# Editing a minibinder against a Magnetospirillum antitoxin domain

The target is the antitoxin Xre/MbcA/ParS-like toxin-binding domain-containing protein from Magnetospirillum.

Target sequence: MFETKEQLAQGVASIFRILDHWRLSETELRGILGYPFGTQLSDWRAGELGGITLDVIKRLGTIASIFKKLQSTPEAGTTWLHQPIPLFGNRTPLARMASGDLADLIAVDDYLKLRSGVDTSNPI

Starting binder: MNEFEKALEKFSEEDRKKIPNPEKVRELAKKDPIKAALYLLAFIVQTGDPDQFDLAFELMDAIFKDSD

Backbone model:
Amino acid sequence: MFETKEQLAQGVASIFRILDHWRLSETELRGILGYPFGTQLSDWRAGELGGITLDVIKRLGTIASIFKKLQSTPEAGTTWLHQPIPLFGNRTPLARMASGDLADLIAVDDYLKLRSGVDTSNPI
Amino acid sequence: MNEFEKALEKFSEEDRKKIPNPEKVRELAKKDPIKAALYLLAFIVQTGDPDQFDLAFELMDAIFKDSD
Repeated sequence: MFETKEQLAQGVASIFRILDHWRLSETELRGILGYPFGTQLSDWRAGELGGITLDVIKRLGTIASIFKKLQSTPEAGTTWLHQPIPLFGNRTPLARMASGDLADLIAVDDYLKLRSGVDTSNPI
Repeated sequence: MNEFEKALEKFSEEDRKKIPNPEKVRELAKKDPIKAALYLLAFIVQTGDPDQFDLAFELMDAIFKDSD
């Protein structure tokens, strides 16, 4: 059960591969992760997890949850993230996720959970 | 008395078995909450069943509350 440092870092690295599929700007990526400072972002990508917080770990888990709820291919999920939807005030899900507020990231995941539960793919 | 056990009790025995050795995760959380949360993250990444995410997220939230 207790994994090596390298095995735990592989879980984090998998999340960064997801983020790379989403074709994010640097500002969007940093906002999704809560605006990390200094070398934190590059450290986490490299598997250096010293100083990582529970807030960031929750963000990473929520990103994985969002990815797994998005339909079909990574390209289709990426397309949806960039499309305005009325529930978000005609802003994109990505714009909400990138606010820097963990609650907004969770709100997108909650939306996908509700949509999946009623078996509708209509973003409206 | 803790939020971890309360969160775990919300789920059936079948659902609890989906997270390997939850009692060991609880003991780790007492000593190193960050490592316990990273373990649950690795579980979320590894599983393909979103229904299992609810338990993992409840345990993460409980770790956060209990670590305060």

All structures and outcomes here are computed predictions, untested by experiment.

## Mutant 1

Q: Are the binder edits Leu28Phe, Leu41Met and Thr47Gln neutral for binding?

A: No, they are predicted to be detrimental, so the starting design remains the reference, the best so far. In helix 3, Leu28 rests against target Phe2, a contact Phe28 loses. Met41 in helix 4 keeps target Ile57 and Leu60 and adds Gly11 and Val12, while loop residue 47 retains its backbone hydrogen bond to target Lys68. The loss at Phe2 may outweigh the added packing.

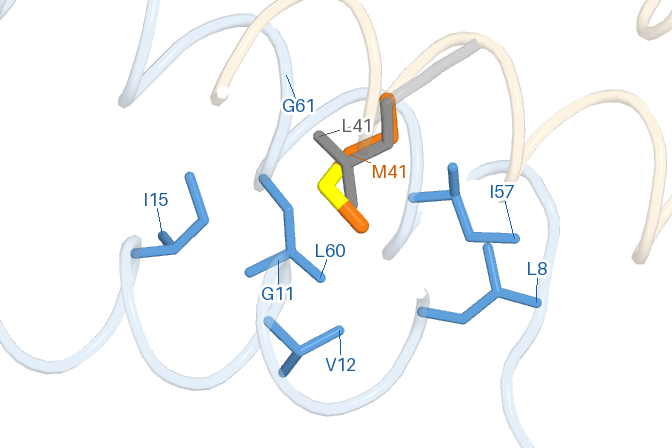
Leu41Met near target Gly11, Val12, Ile57 and Leu60, with the old side chain gray, the new one orange and target residues blue. Each close-up shows one of several predicted models, with close polar atoms joined by dashes; the description keeps to bonds found in a majority of the models.

## Mutant 2

Q: Is the binder improved by Leu38Ile and Thr47Trp?

A: It appears not; predicted binding worsens sharply, and no reliable complex emerges. In the reference, Leu38 of helix 4 sits among target Leu8, Leu49 and Ile57. Isoleucine branches closer to the backbone and may fit differently, while tryptophan adds bulk to the loop that meets target Lys68. Either could be responsible.

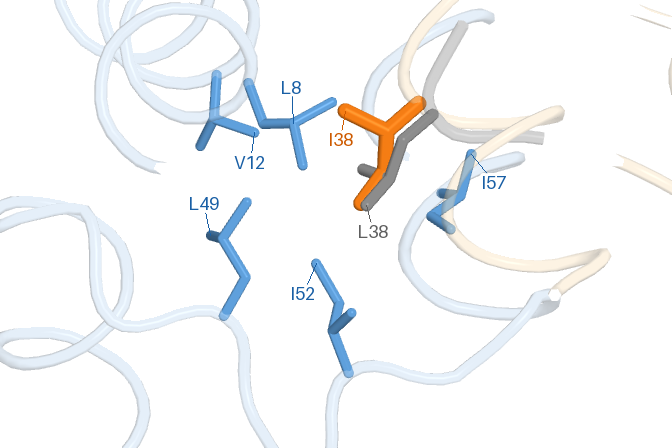
Leu38Ile beside target Leu8, Leu49 and Ile57.

## Mutant 3

Q: Would Val25Ala with Pro50Asp count as affinity-maturing?

A: Yes, predicted affinity rises greatly, and this becomes the reference. Neither original residue has a steady target contact. Ala25 in helix 3 only grazes target Phe2, but Asp50 in helix 5 forms a salt bridge with target Lys68.

Binder Val45, Phe53 and Met60 gain packing on target Ser14, Ala64 and Gly61, respectively. The backbone hydrogen bonds from binder Val45 and Thr47 to Lys68 disappear, as does the salt bridge from binder Asp54 to target Lys113. The new charge pair is a plausible cause, though the edits are not separated.

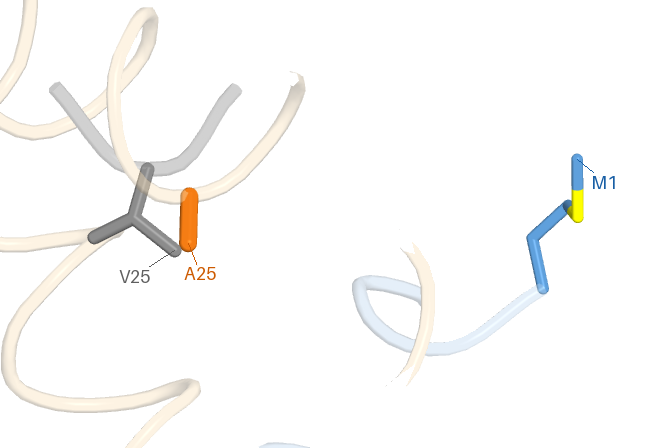
Val25Ala with target Met1.

## Mutant 4

Q: Are Leu28Glu, Pro33Arg and Phe53Leu an upgrade?

A: No, a large predicted downgrade. Phe53 in helix 5 covers target Ala64, Ser65 and Lys68, whereas the smaller leucine reaches only Lys68, and binder Asp50 loses its salt bridge. Glu28 gives up light contact with target Phe2 and Glu3; Arg33, like proline, just brushes target Leu54. Backbone hydrogen bonds to Lys68 form but apparently cannot compensate.

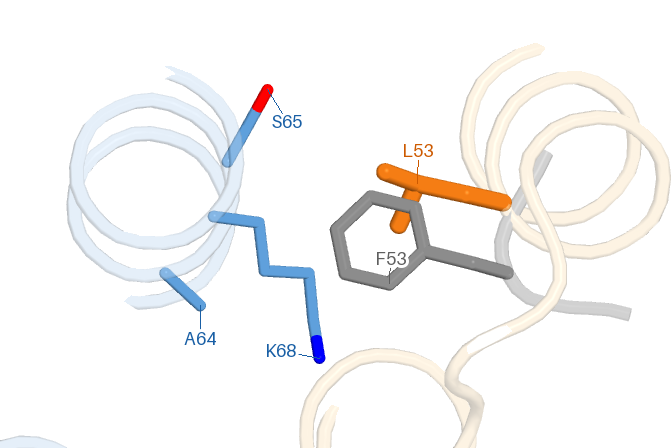
Phe53Leu beside target Ala64, Ser65 and Lys68.

## Mutant 5

Q: Do Ala37Val and Phe64Val leave binding unchanged?

A: No, they are predicted to be highly detrimental, leaving the binder's position uncertain. Phe64 in helix 5 lies against target Leu54, Asp55, Lys58 and Leu102, a span probably too wide for valine. Ala37 in helix 4 touches target Ile57, and valine is less suited to a helix than alanine.

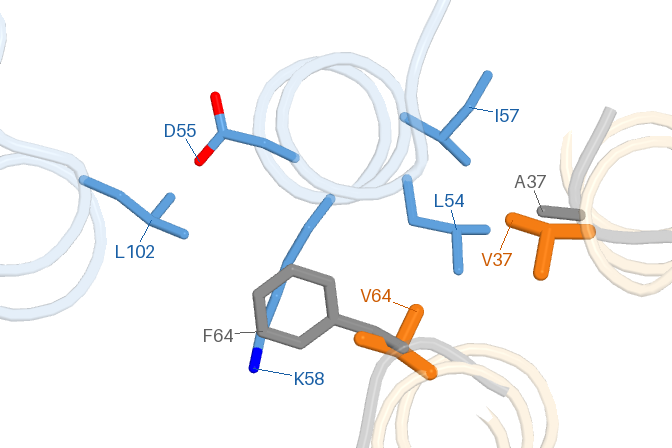
Phe64Val and Ala37Val near target Leu54, Ile57, Lys58 and Leu102.

## Mutant 6

Q: Do Pro20Ala, Met60Pro and Phe64Tyr improve the binder?

A: It appears not; modelled binding is far worse, with no dependable placement. Loop residue Pro20 has no steady target contact, but Met60 meets target Gly61 from within helix 5. Proline cannot donate a backbone hydrogen bond and may distort that helix, obscuring any effect of the hydroxyl added at 64.

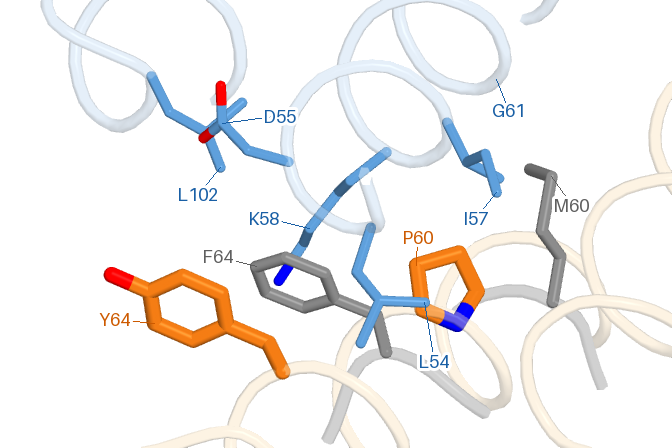
Phe64Tyr and Met60Pro near target Leu54, Lys58, Gly61 and Leu102.

## Mutant 7

Q: Would Leu38Asn, Met60Ile and Phe64Tyr mature affinity?

A: No, predicted affinity erodes severely, and the complex cannot be modelled confidently. Asparagine puts a polar amide where Leu38 meets nonpolar target Leu8, Leu49 and Ile57, a likely mismatch. The two helix 5 edits may also contribute.

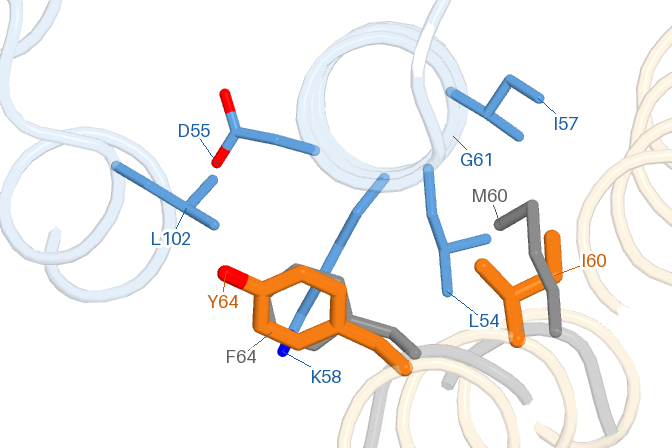
Phe64Tyr and Met60Ile near target Leu54, Lys58, Gly61 and Leu102.

## Mutant 8

Q: Is Asn21Pro with Asp50Pro an upgrade?

A: No, a steep predicted downgrade. Restoring proline at 50 removes the salt bridge to target Lys68, and binder Met60 and Phe64 lose target Gly61 and Leu102, respectively. Loop position 21 has no steady target contact either way. This supports a role for Asp50, although Pro21 could disturb the binder's fold.

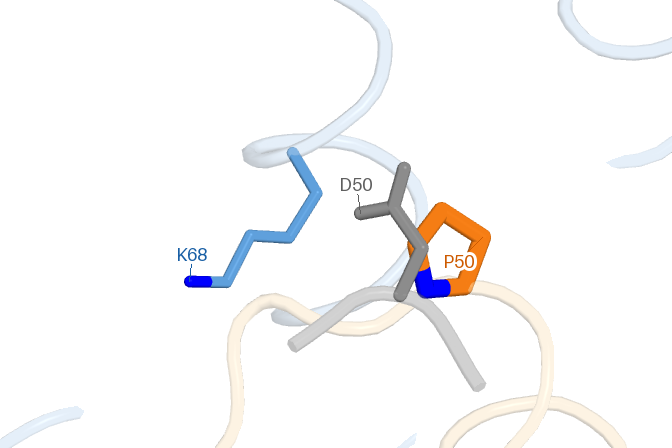
Asp50Pro beside target Lys68.

## Mutant 9

Q: Are Ile34Val, Leu38Lys and Phe53Ile neutral for binding?

A: No, the predicted harm is large. Ile34 in helix 4 touches target Ile52, Thr53, Leu54 and Ile57; valine keeps only Leu54. Lys38 hydrogen-bonds to the backbone of target Leu49 but loses Ile57 and brings charge into a nonpolar patch. Ile53 hardly reaches target Ser65 and Lys68, and binder Asp50's salt bridge breaks. Thinner packing at all three sites probably matters.

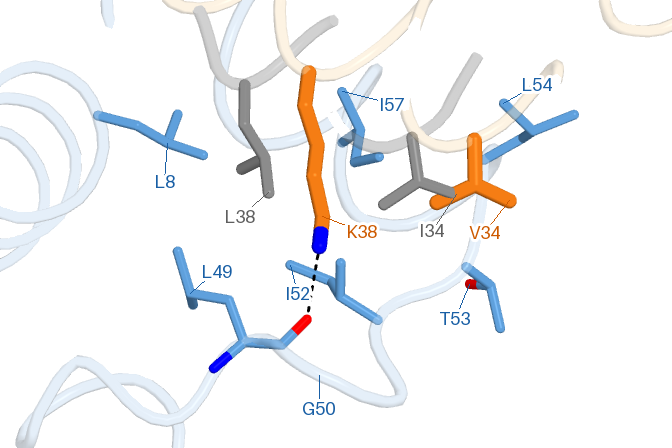
Leu38Lys and Ile34Val near target Leu8, Leu49, Leu54 and Ile57.

## Mutant 10

Q: Is the binder improved by Ile34Met and Ile63Glu?

A: It appears not; predicted binding falls steeply, and no trustworthy arrangement is found. Both isoleucines contact target Leu54 in the reference, from helices 4 and 5. A flexible methionine and a charged glutamate may enclose that leucine poorly.

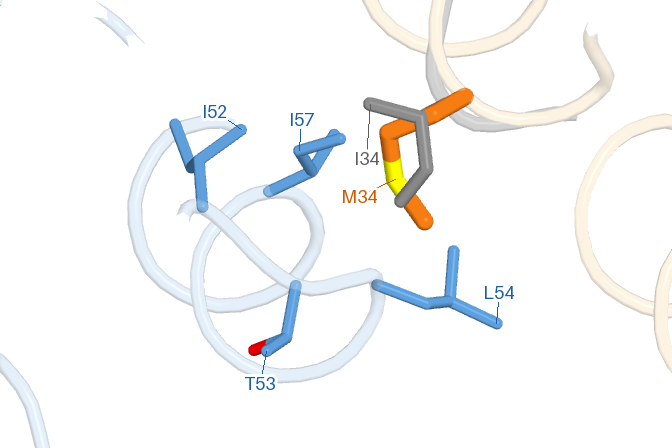
Ile34Met beside target Ile52, Thr53, Leu54 and Ile57.

## Mutant 11

Q: Would Ala37Met, Tyr39His and Phe64Tyr count as affinity-maturing?

A: Yes, they mature predicted affinity, and all three enter the reference. Where Ala37 touches only target Ile57, the longer methionine also reaches Leu54 and Lys58. Tyr39 in helix 4 contacts target Phe2; histidine adds Glu3 and Leu8 and hydrogen-bonds to both the side chain and backbone of Glu3. Tyr64 keeps target Leu54, Lys58 and Leu102 but drops Asp55.

Binder Ile34 and Ile63 lose some packing. The gains at 37 and 39 plausibly outweigh this, and tyrosine at 64 now looks unlikely to explain mutants 6 and 7 by itself.

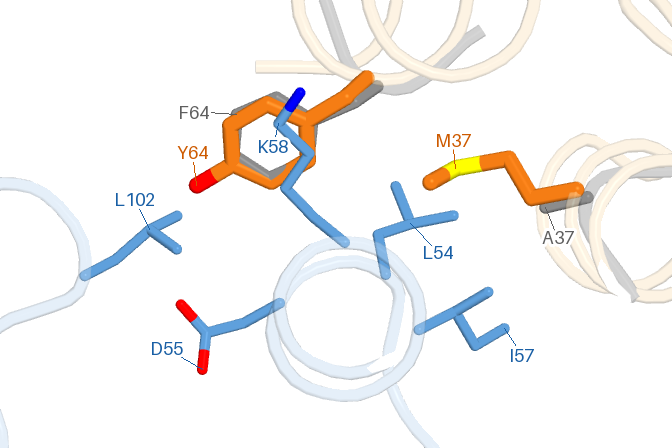
Phe64Tyr and Ala37Met near target Leu54, Ile57, Lys58 and Leu102.

## Mutant 12

Q: Are Leu38Val and Glu58Gly an upgrade?

A: No, a predicted downgrade. The shorter Val38 keeps target Leu8 and Ile57 but misses Leu49. Binder position 58 has no steady target contact before or after, yet glycine could loosen helix 5, so the cost may be shared.

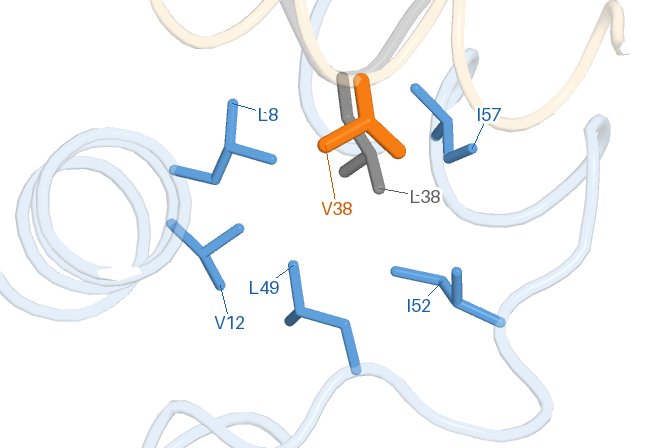
Leu38Val beside target Leu8, Leu49 and Ile57.

## Mutant 13

Q: Are Asn2Thr, Ile44Met and Met60Leu neutral for binding?

A: Yes, about neutral in the prediction, and the reference stands. Binder position 2 stays off the interface. In helix 4, Met44 exchanges isoleucine's faint touch on target Ala64 for packing on Gly61, while Leu60 contacts target Lys58 in place of Ile57. These nonpolar swaps seem to trade comparable contacts.

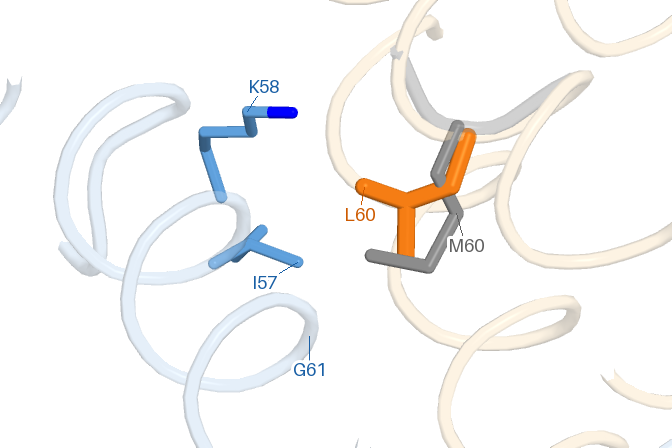
Met60Leu beside target Ile57, Lys58 and Gly61.

## Mutant 14

Q: Do Ala42Leu and Thr47Ala improve the binder?

A: It appears not; predicted binding barely changes, and neither edit is kept. Ala42 in helix 4 touches target Leu8, while leucine reaches Glu3 and Gln7 instead, perhaps offsetting some packing lost elsewhere. Position 47 has no steady target contact with either side chain.

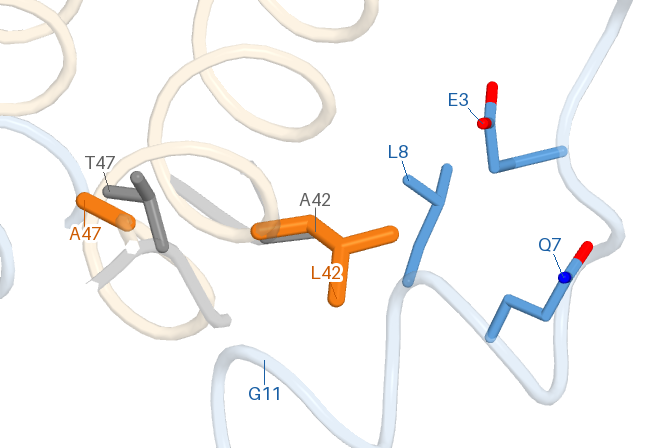
Ala42Leu and Thr47Ala with target Glu3, Gln7, Leu8 and Gly11.

## Mutant 15

Q: Would Leu38Phe, Leu41Tyr and Tyr64Phe mature affinity?

A: No, computed affinity erodes badly, with no credible binding position. Leu41 normally meets target Val12, Ile15 and Leu60, next to the patch held by Leu38. Two rings may crowd this surface. Phe64 is a less likely cause, since earlier references carry it.

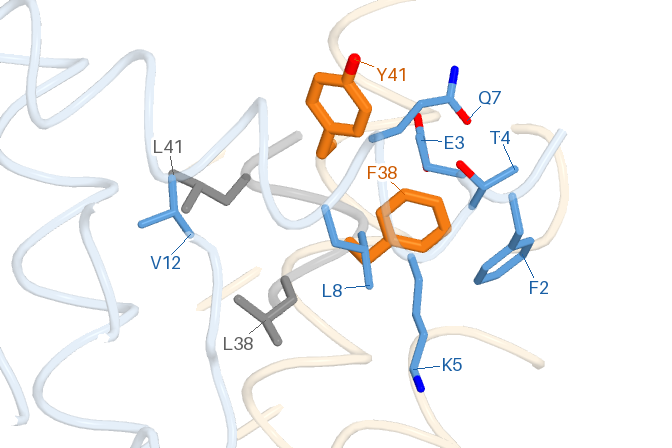
Leu38Phe and Leu41Tyr, overlaid on the reference pose, with target Phe2, Glu3, Leu8 and Val12.

## Mutant 16

Q: Are Pro33Tyr, Leu38Phe and Phe53Tyr an upgrade?

A: No, a major predicted downgrade, and the complex is again uncertain. Each edit adds bulk: at 33 beside target Leu54, at 38 against Leu8, Leu49 and Ile57, and at 53 against Ala64, Ser65 and Lys68. Phe38 is shared with mutant 15, making it a suspect, but it is not tested alone.

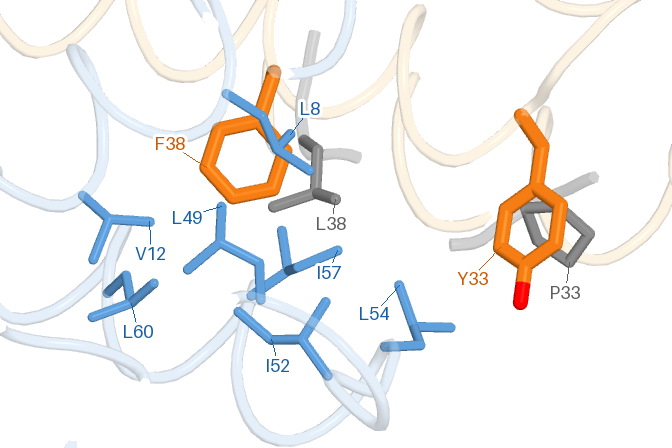
Leu38Phe and Pro33Tyr near target Leu8, Leu49, Leu54 and Ile57.

## Mutant 17

Q: Do Phe11Tyr, Leu38Tyr and His39Trp leave binding unchanged?

A: No, they are predicted to be detrimental. Position 11 stays away from the target, and Tyr38 keeps all of leucine's partners, so a ring can fit there. Trp39 touches target Met1 and Phe2 but forfeits the hydrogen bonds to Glu3, while binder Lys24 and Leu28 lose Phe2. A weaker hold on the target's N-terminus is a plausible explanation.

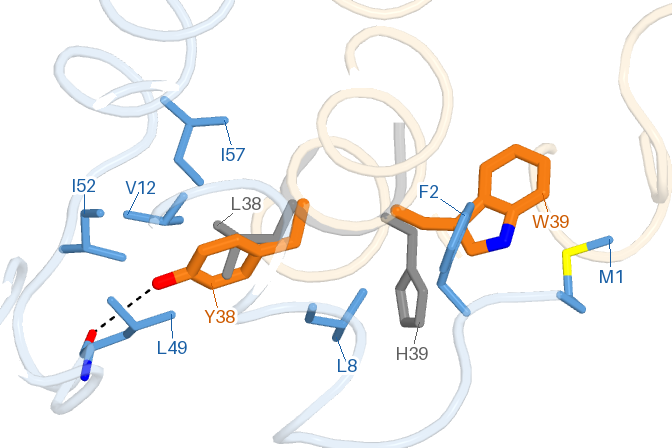
Leu38Tyr and His39Trp near target Met1, Phe2, Leu8, Leu49 and Ile57.

## Mutant 18

Q: Is the binder improved by Ile34Leu, His39Asn and Leu41Trp?

A: It appears not; predicted binding worsens greatly. Leu34 adds target Thr53, but Asn39 touches only target Met1, losing the Glu3 hydrogen bonds. Trp41 trades target Val12 for Gly11 and Gly61, and its bulk may shift helix 4. Consistent with that, binder Leu38 loses target Leu49. Helix 3 also lets go of target Phe2.

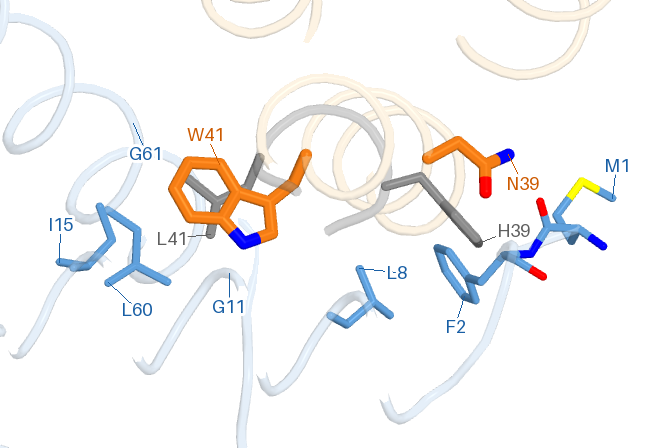
Leu41Trp and His39Asn near target Met1, Phe2, Gly11, Ile15 and Leu60.

## Mutant 19

Q: Would Leu38Ile with Glu58His count as affinity-maturing?

A: No, predicted affinity erodes. Ile38 keeps target Leu8 and Ile57 but swaps Leu49 for Ile52. His58, like glutamate, has no steady target contact. As with valine, losing Leu49 may matter, though the edit at 58 cannot be excluded.

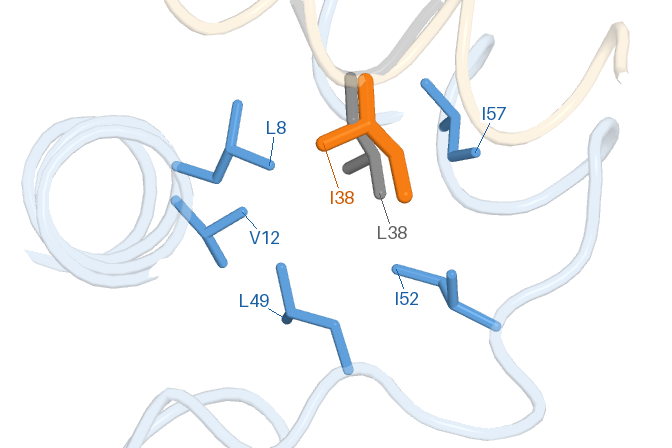
Leu38Ile beside target Leu8, Leu49, Ile52 and Ile57.

## What this target wants

The best design is mutant 11, carrying Val25Ala, Ala37Met, Tyr39His, Pro50Asp and Phe64Tyr. It is predicted to bind far better than the start, through a confidently modelled interface.

Final binder: MNEFEKALEKFSEEDRKKIPNPEKARELAKKDPIKAMLHLLAFIVQTGDDDQFDLAFELMDAIYKDSD

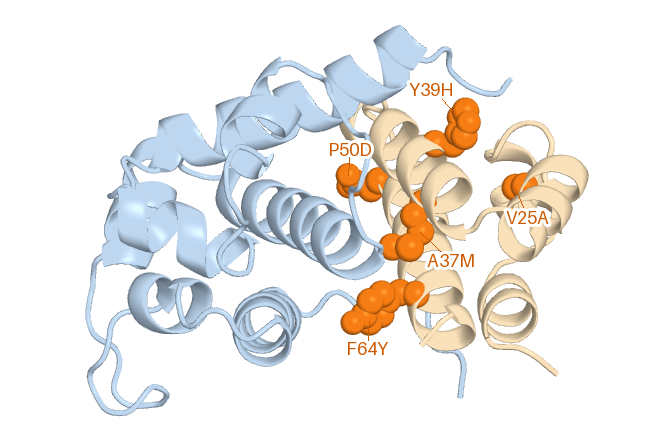
The final complex, with the target pale blue, the binder pale orange and side chains that differ from the start as orange spheres.

The predictions favor a nonpolar face on helix 4. Binder Ile34, Met37, Leu38, Leu41 and Val45 cover target Leu8, Val12, Ile15, Leu49, Leu54, Ile57 and Leu60. Leucine looks safest at 38 and 41, where every mutant with a replacement fares worse, though always alongside other edits. On helix 5, they favor aromatic rings at 53, 57 and 64, lying across the target's helical surface from Leu54 to Lys68.

Around this core, they favor matched polar partners: binder Asp50 and Asp54 for target Lys68, Asp61 for target Lys58, and His39 for target Glu3, with helix 3 resting on target Phe2. Binder positions 42, 44 and 60 appear to tolerate some nonpolar substitutions.

The predictions argue against polar or charged residues in the nonpolar patch, large rings at 41, smaller side chains at 53 or 64, proline or glycine within helix 5, and edits that give up the pairings with target Glu3 or Lys68.